Student: The target is YjfN, an uncharacterized Escherichia coli protein: QSAEFASADCVTGLNEIGQISVSNISGDPQDVERIVALKADEQGASWYRIITMYEDQQPDNWRVQAILYA

The starting binder is an antibody Fv, numbered sequentially along each chain: VH: QVELVQSGAEVKKPGESLKISCKGSGYSFSVYWLGWVRQAPGKGLEWMGEILPYKDDIEYSPSFQGQVTISADKSISTAYLQWSSLKASDTAMYYCARQHDPDVAYAYWGQGTLVTVSS VL: DIALTQPASVSGSPGQSITISCTGTSSDIGNLDYLSWYQQHPGKAPKLMIYEVSKRPSGVSNRFSGSKSGNTASLTISGLQAEDEADYYCSSFIPSLFLRVFGGGTKLTVL

Predicted structure:
Amino acid sequence: QSAEFASADCVTGLNEIGQISVSNISGDPQDVERIVALKADEQGASWYRIITMYEDQQPDNWRVQAILYA
Amino acid sequence: QVELVQSGAEVKKPGESLKISCKGSGYSFSVYWLGWVRQAPGKGLEWMGEILPYKDDIEYSPSFQGQVTISADKSISTAYLQWSSLKASDTAMYYCARQHDPDVAYAYWGQGTLVTVSS
Amino acid sequence: DIALTQPASVSGSPGQSITISCTGTSSDIGNLDYLSWYQQHPGKAPKLMIYEVSKRPSGVSNRFSGSKSGNTASLTISGLQAEDEADYYCSSFIPSLFLRVFGGGTKLTVL
């Protein structure tokens, strides 16, 4: 079971359990979502919400910060 | 180079609707949070909300929830701020702004759209 | 109660150092590092001067420095110049509320 992306409506009332920063993600934004979801799940989160994402100077190499929810 | 270009100044009457725009270029539009900031004449900056176009994730300031609609059209790299019924108190300069890499601070700003609402 | 308090105005003479304060609480400044400072000249959009409390974006003079102590953040401008005359705003992002707040602004006058 992988953590799922959540928007403002989805996180209302959820318990925040931490933040993660994931770097060196290869691919397109959909790949970013898959990798972030797996990393969030490893931390015991059911949901994540993206704070930042950006592409490093190398093509298709991403870094993401996200809030995690139970 | 990152650039945010906003639609032109508007003169409106109370009760009219309005949709202003912010077109982003020079970056991957859909994957950066883009916010709207209000500045009434002679006043300070007020955060209205922000959107992550990738998933239409929208957060509104509690002060503006239900009073405006924030949206984006990824196909034309454009974000919008919309009122269904303007009030005289909506008279202000409106800026769009984008997050800094890799921080949440607003590093890139549009030139502003002046909205004047008067009878 | 989410408000960032700045003095309404500060002034200094060319060449001096001045400090602009931004006071909040532990939940919006003290325990967070998402604090930024913006400069705004009349009729212009704001410009980011400091992010993450003390970091400068590319192209911002090292005369501008940021710090915080407890619940108060500070922007220090050394070697004050006429062009520094502007309004300055602090801002914090609060992840637990997904909320961005601006301070009330400080008018800097260079005499």

How does it sit?

Tutor: All structures and outcomes here are computed predictions, plausible but unverified by measurement. Heavy-chain W33 and Q99 hydrogen-bond to the backbone of a target strand around I51. Heavy-chain D57 and E59 form salt bridges with target R49, while heavy-chain Y54 and K55 engage E33 on a target helix. Light-chain F93 and F98 cover target R49, I51 and I67.

Student: Heavy-chain L52 touches target I50; heavy-chain H100 and light-chain I94 make no lasting contact. Does heavy-chain L52F + H100S with light-chain I94V tighten or loosen the modelled complex?

Tutor: It tightens it, making this mutant the current lead. Heavy-chain F52 reaches target M53 as well as I50, and light-chain F98 gains target I51. The ring may cover this hydrophobic patch better, though no change is isolated.

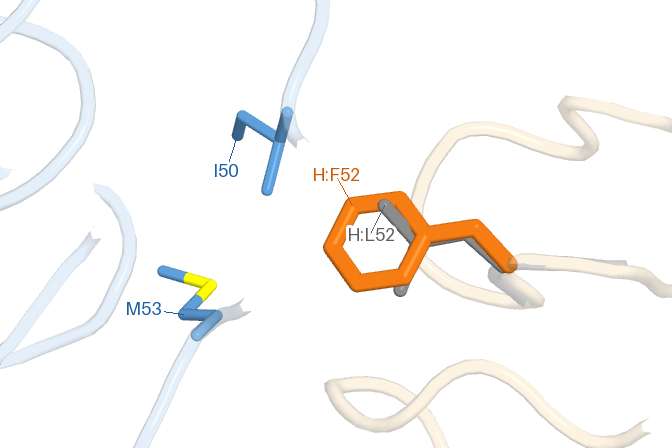
Heavy-chain L52F beside target I50 and M53, with the old side chain gray, the new orange and target residues blue. Dashes in these pictures mark polar contacts in a single prediction; some don't hold up in repeat predictions, and the text doesn't count them.

Student: Heavy-chain D101, in CDR-H3, rests against target Y54. What does D101T do to affinity?

Tutor: Predicted affinity holds steady, so the lead stays. Threonine keeps that contact, which apparently needs no charge.

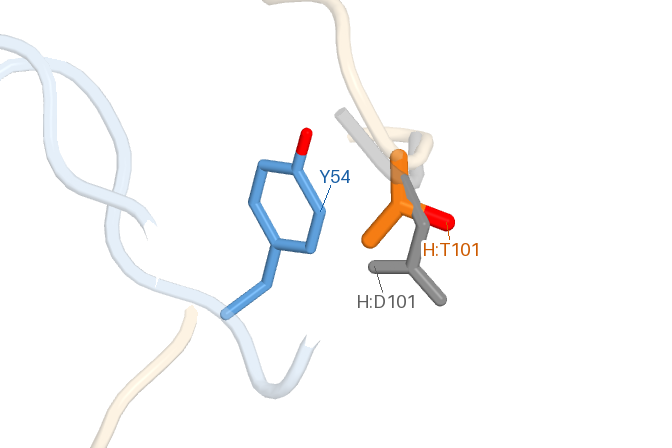
Heavy-chain D101T beside target Y54.

Student: Heavy-chain V31 meets target P29, M53 and W62; light-chain P95 grazes target E16, Q19 and I67. Is heavy-chain V31L + light-chain P95T harmful or helpful?

Tutor: Roughly neutral in the model, and neither is kept. Leucine meets the same partners. Light-chain T95 and Y34 gain hydrogen bonds to target Q19 and Q65 respectively, perhaps merely replacing bonds to water.

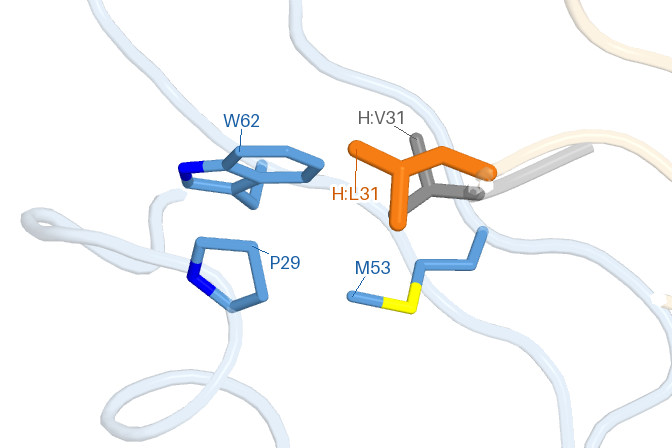
Heavy-chain V31L beside target P29, M53 and W62.

Student: Heavy-chain D57, in CDR-H2, touches the target's F5 and S7, bonds to its A8 backbone and pairs with its R49. Would D57Q make the binder better?

Tutor: Probably not; it looks far worse and is dropped. The model cannot place this mutant reliably, so contacts offer no explanation.

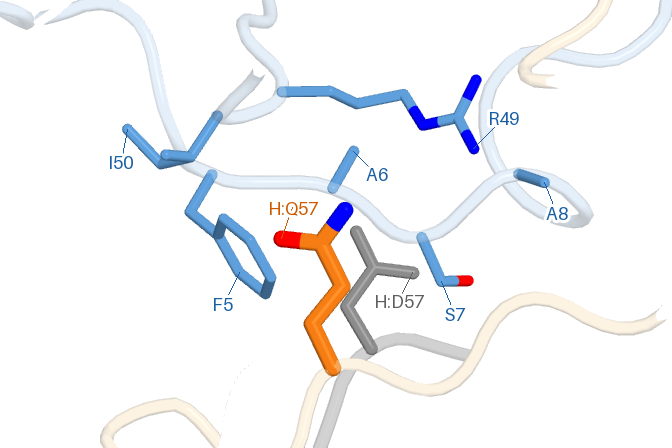
Heavy-chain D57Q near target F5, S7, A8 and R49.

Student: Heavy-chain Y32 lies against target Y54. Which way does affinity move with heavy-chain Y32L + D57I, replacing that same aspartate?

Tutor: Upward, by prediction, giving a new lead. Heavy-chain L32 retains target Y54, which gains contact with heavy-chain Q99 and S100 but loses heavy-chain P102. Isoleucine keeps target F5 and S7 without the aspartate's polar bonds. The smaller leucine may let CDR-H3 settle differently.

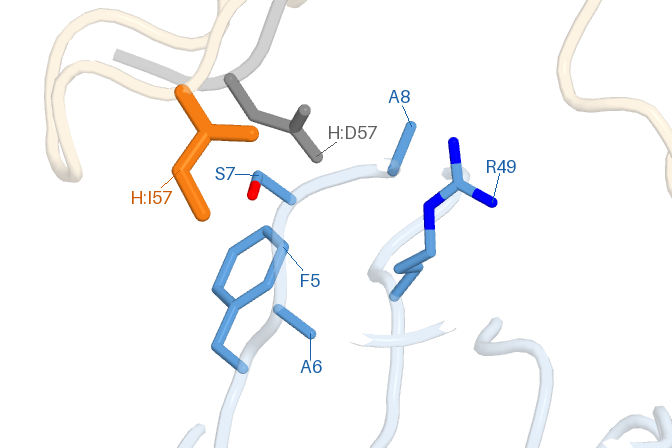
Heavy-chain D57I near target F5, S7, A8 and R49.

Student: Heavy-chain V31 still meets target P29, M53 and W62. Does V31F tighten or loosen the modelled complex?

Tutor: It loosens it greatly, so valine stays. The ring keeps those partners, but target R49 trades heavy-chain E59 for heavy-chain E50, suggesting that the bulk shifts the wider interface.

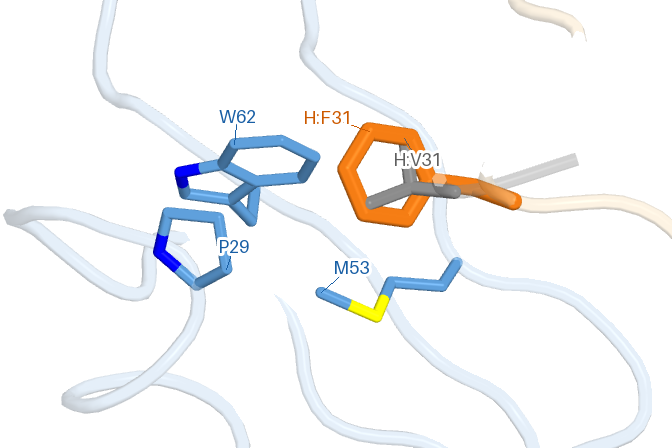
Heavy-chain V31F beside target P29, M53 and W62.

Student: Heavy-chain Y54 touches target P29 and hydrogen-bonds to target E33 and the Q30 backbone. What does Y54F do to affinity?

Tutor: It sharply lowers predicted affinity and is discarded. The ring still lies against the helix, but the hydrogen bonds vanish, so the hydroxyl probably anchors it.

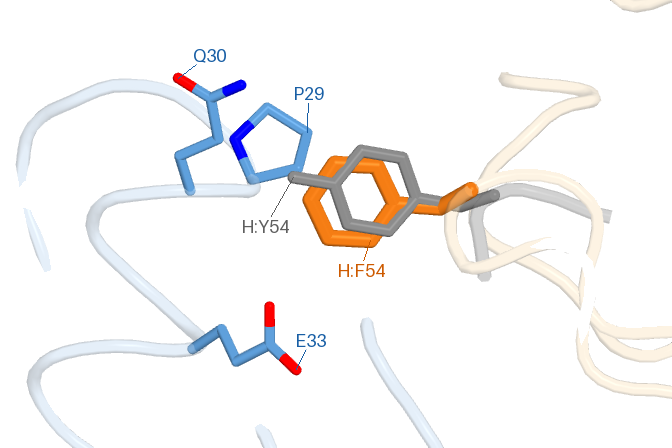
Heavy-chain Y54F beside target P29, Q30 and E33.

Student: Heavy-chain I57 touches target F5 and S7. Is reverting it with I57D harmful or helpful?

Tutor: Slightly helpful in the model, and this becomes the current lead. Aspartate regains its bonds to target A8 and R49, likely explaining the edge. That also points to heavy-chain Y32L as the source of the earlier paired gain.

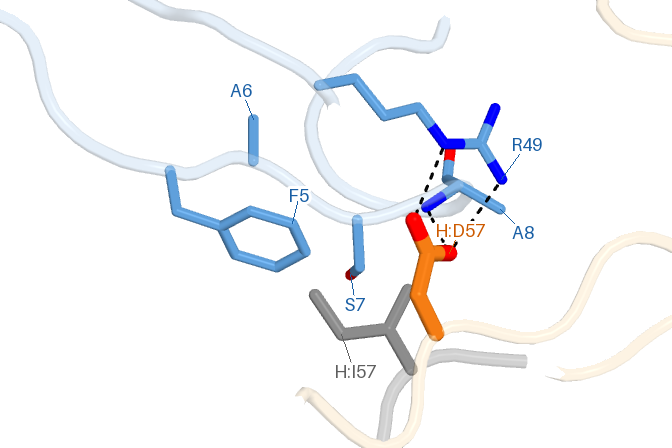
Heavy-chain I57D near target F5, S7, A8 and R49.

Student: Heavy-chain F52 covers target I50 and M53. Would F52Y make the binder better?

Tutor: Probably not; it looks much worse, so phenylalanine stays. Tyrosine loses target M53, and heavy-chain Y54 loses its hydrogen bond to target E33. A hydroxyl may fit poorly on this hydrophobic patch and displace the loop.

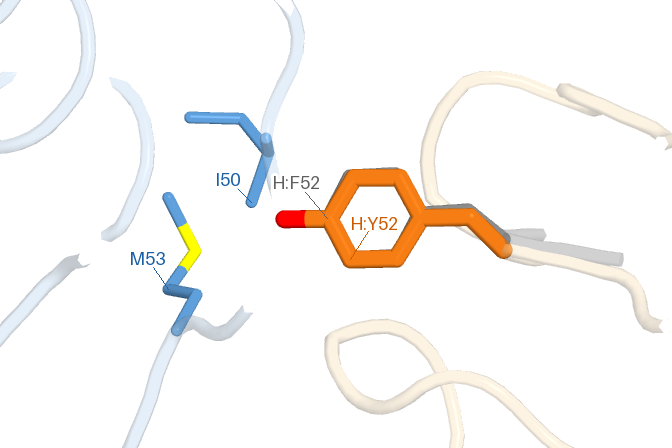
Heavy-chain F52Y beside target I50 and M53.

Student: Heavy-chain Y54 meets target P29 and E33, heavy-chain I58 brushes target A8 and R49, and heavy-chain S100 bonds through its backbone to target Y54. Where does affinity move with heavy-chain Y54R + I58A + S100I?

Tutor: Downward, by prediction, and the lead stands. Arginine forms a salt bridge with target E33, alanine grazes target A8, and isoleucine keeps the backbone bond. However, heavy-chain W33 loses its bond to target I51, and heavy-chain F52 loses target M53. Those losses may outweigh the bridge, but no single change can be blamed.

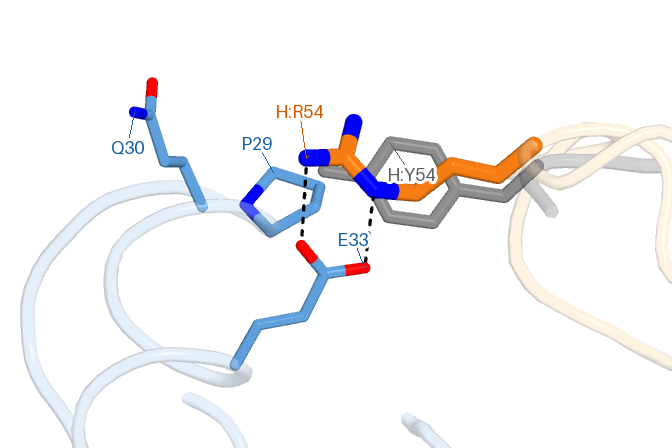
Heavy-chain Y54R beside target P29, Q30 and E33.

Student: Heavy-chain V31 now touches target M53 and W62. Heavy-chain D101 touches target Y54 and pairs with target R63, near the like-charged target D56. Does heavy-chain V31F + D101N tighten or loosen the complex?

Tutor: Neither; modelled binding is about the same, and the lead stays. Phenylalanine adds target P29, while asparagine keeps target Y54 but loses both charge interactions. Opposing effects may cancel.

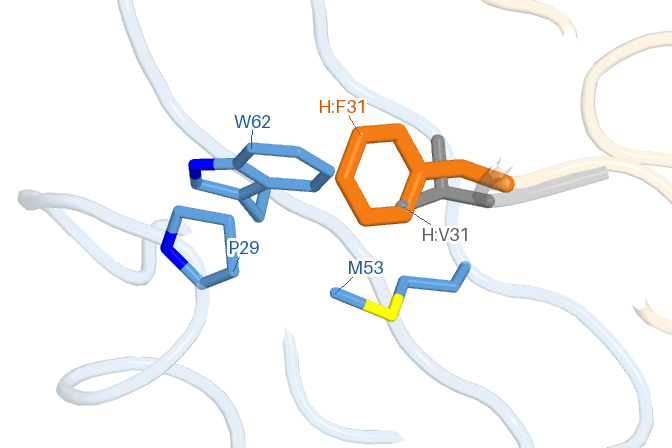
Heavy-chain V31F beside target P29, M53 and W62.

Student: Heavy-chain Y54 and K55 hold target E33 and touch target P29 and F5 respectively. Heavy-chain Q99 bonds to target I51 and touches target Y54. What does heavy-chain Y54T + K55W + Q99W do to affinity?

Tutor: It lowers predicted affinity steeply, and nothing is kept. No dependable arrangement emerges, so lost polar bonds and added bulk are only possible causes.

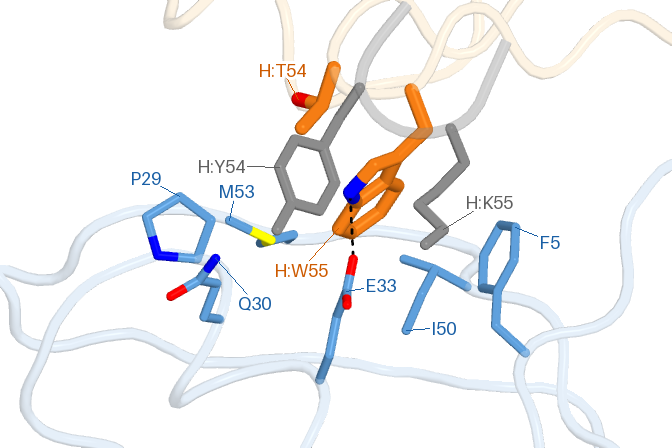
Heavy-chain Y54T + K55W near target F5, P29, E33 and M53.

Student: Is heavy-chain Q99W alone, at that contact with target I51 and Y54, harmful or helpful?

Tutor: Very harmful in the model, so glutamine stays. Tryptophan lies against target I51 and T52 without the backbone bond, and heavy-chain S100 and D101 lose their bonds to target Y54 and R63. Its bulk probably disturbs CDR-H3.

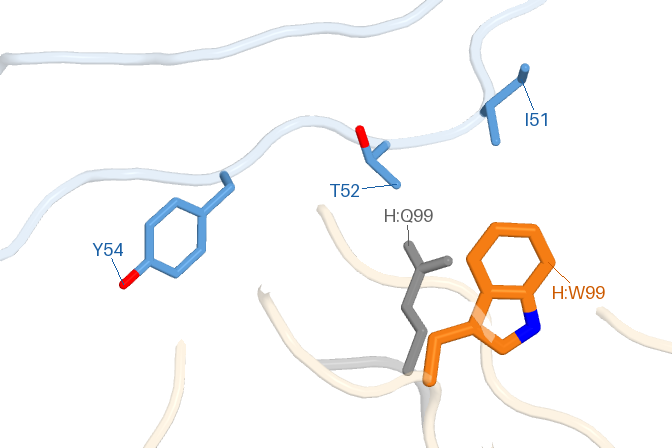
Heavy-chain Q99W beside target I51, T52 and Y54.

Student: Would heavy-chain V31F alone, where valine touches target M53 and W62, make the current lead better?

Tutor: Probably, yes, and it is carried forward. The ring adds target P29, and heavy-chain Y54 gains target M53. This change fares badly alongside heavy-chain I57, so heavy-chain D57 may steady the interface enough to accept it. The comparison also suggests that heavy-chain D101N cancels the benefit, perhaps by losing the bridge to target R63.

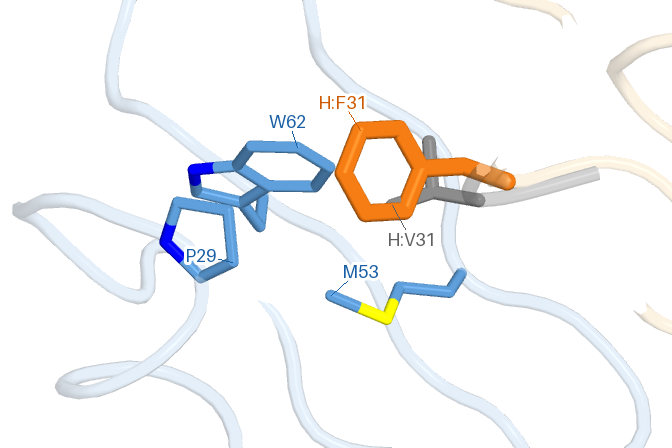
Heavy-chain V31F beside target P29, M53 and W62.

Student: Heavy-chain F52 covers target I50 and M53, and heavy-chain E59 pairs with target R49. Which way does affinity move with F52W + E59L?

Tutor: Far downward, by prediction, so both are dropped. Tryptophan adds target F5 and leucine touches target A8, but the salt bridge disappears, as does heavy-chain W33's bond to target I51. Crowding, lost charge or both could be responsible.

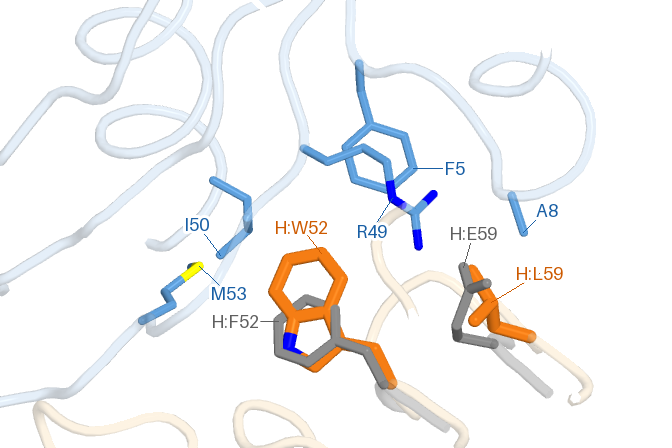
Heavy-chain F52W + E59L near target F5, A8, R49, I50 and M53.

Student: Light-chain S96, in CDR-L3, skims target E16. Does S96H tighten or loosen the modelled complex?

Tutor: Neither, and serine stays. Histidine also hardly reaches target E16, so the position seems peripheral.

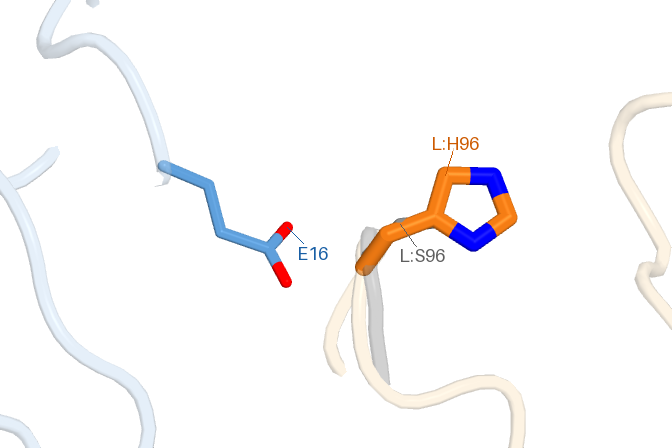
Light-chain S96H beside target E16.

Student: Which design comes out best?

Tutor: Heavy-chain V31F + Y32L + L52F + H100S with light-chain I94V, predicted to be far better than the start: VH: QVELVQSGAEVKKPGESLKISCKGSGYSFSFLWLGWVRQAPGKGLEWMGEIFPYKDDIEYSPSFQGQVTISADKSISTAYLQWSSLKASDTAMYYCARQSDPDVAYAYWGQGTLVTVSS VL: DIALTQPASVSGSPGQSITISCTGTSSDIGNLDYLSWYQQHPGKAPKLMIYEVSKRPSGVSNRFSGSKSGNTASLTISGLQAEDEADYYCSSFVPSLFLRVFGGGTKLTVL

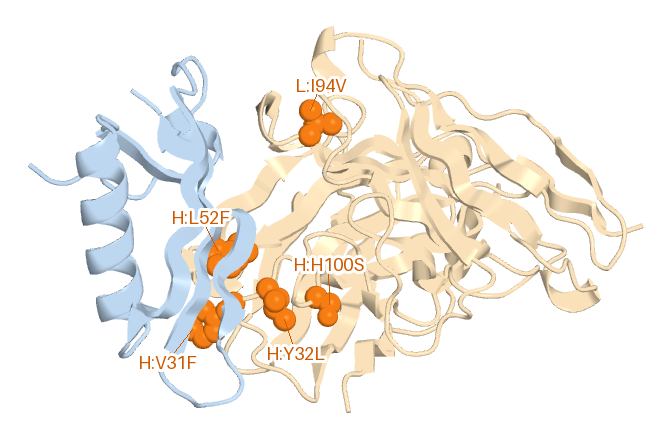
The final complex, with the target pale blue, the binder pale orange and changed side chains as orange spheres.

Student: What does this target want from a binder?

Tutor: The predictions favor hydrophobic packing held in place by polar bonds. On the heavy chain, that means phenylalanines at 31 and 52 around target M53, leucine at 32 against target Y54, and W33 and Q99 bonding to the target strand's backbone. Heavy-chain Y54, with its hydroxyl, and K55 meet target E33. Acidic heavy-chain D57 and E59 face target R49, and heavy-chain D101 seems useful once it reaches target R63. Light-chain F93 and F98 supply aromatic cover, though their importance is untested.

The predictions argue against glutamine at heavy-chain 57, tyrosine at 52, phenylalanine at 54 and tryptophan at 99. They favor heavy-chain F31 only with heavy-chain D57 in place, so added bulk is best judged together with the bonds that hold the rest of the interface.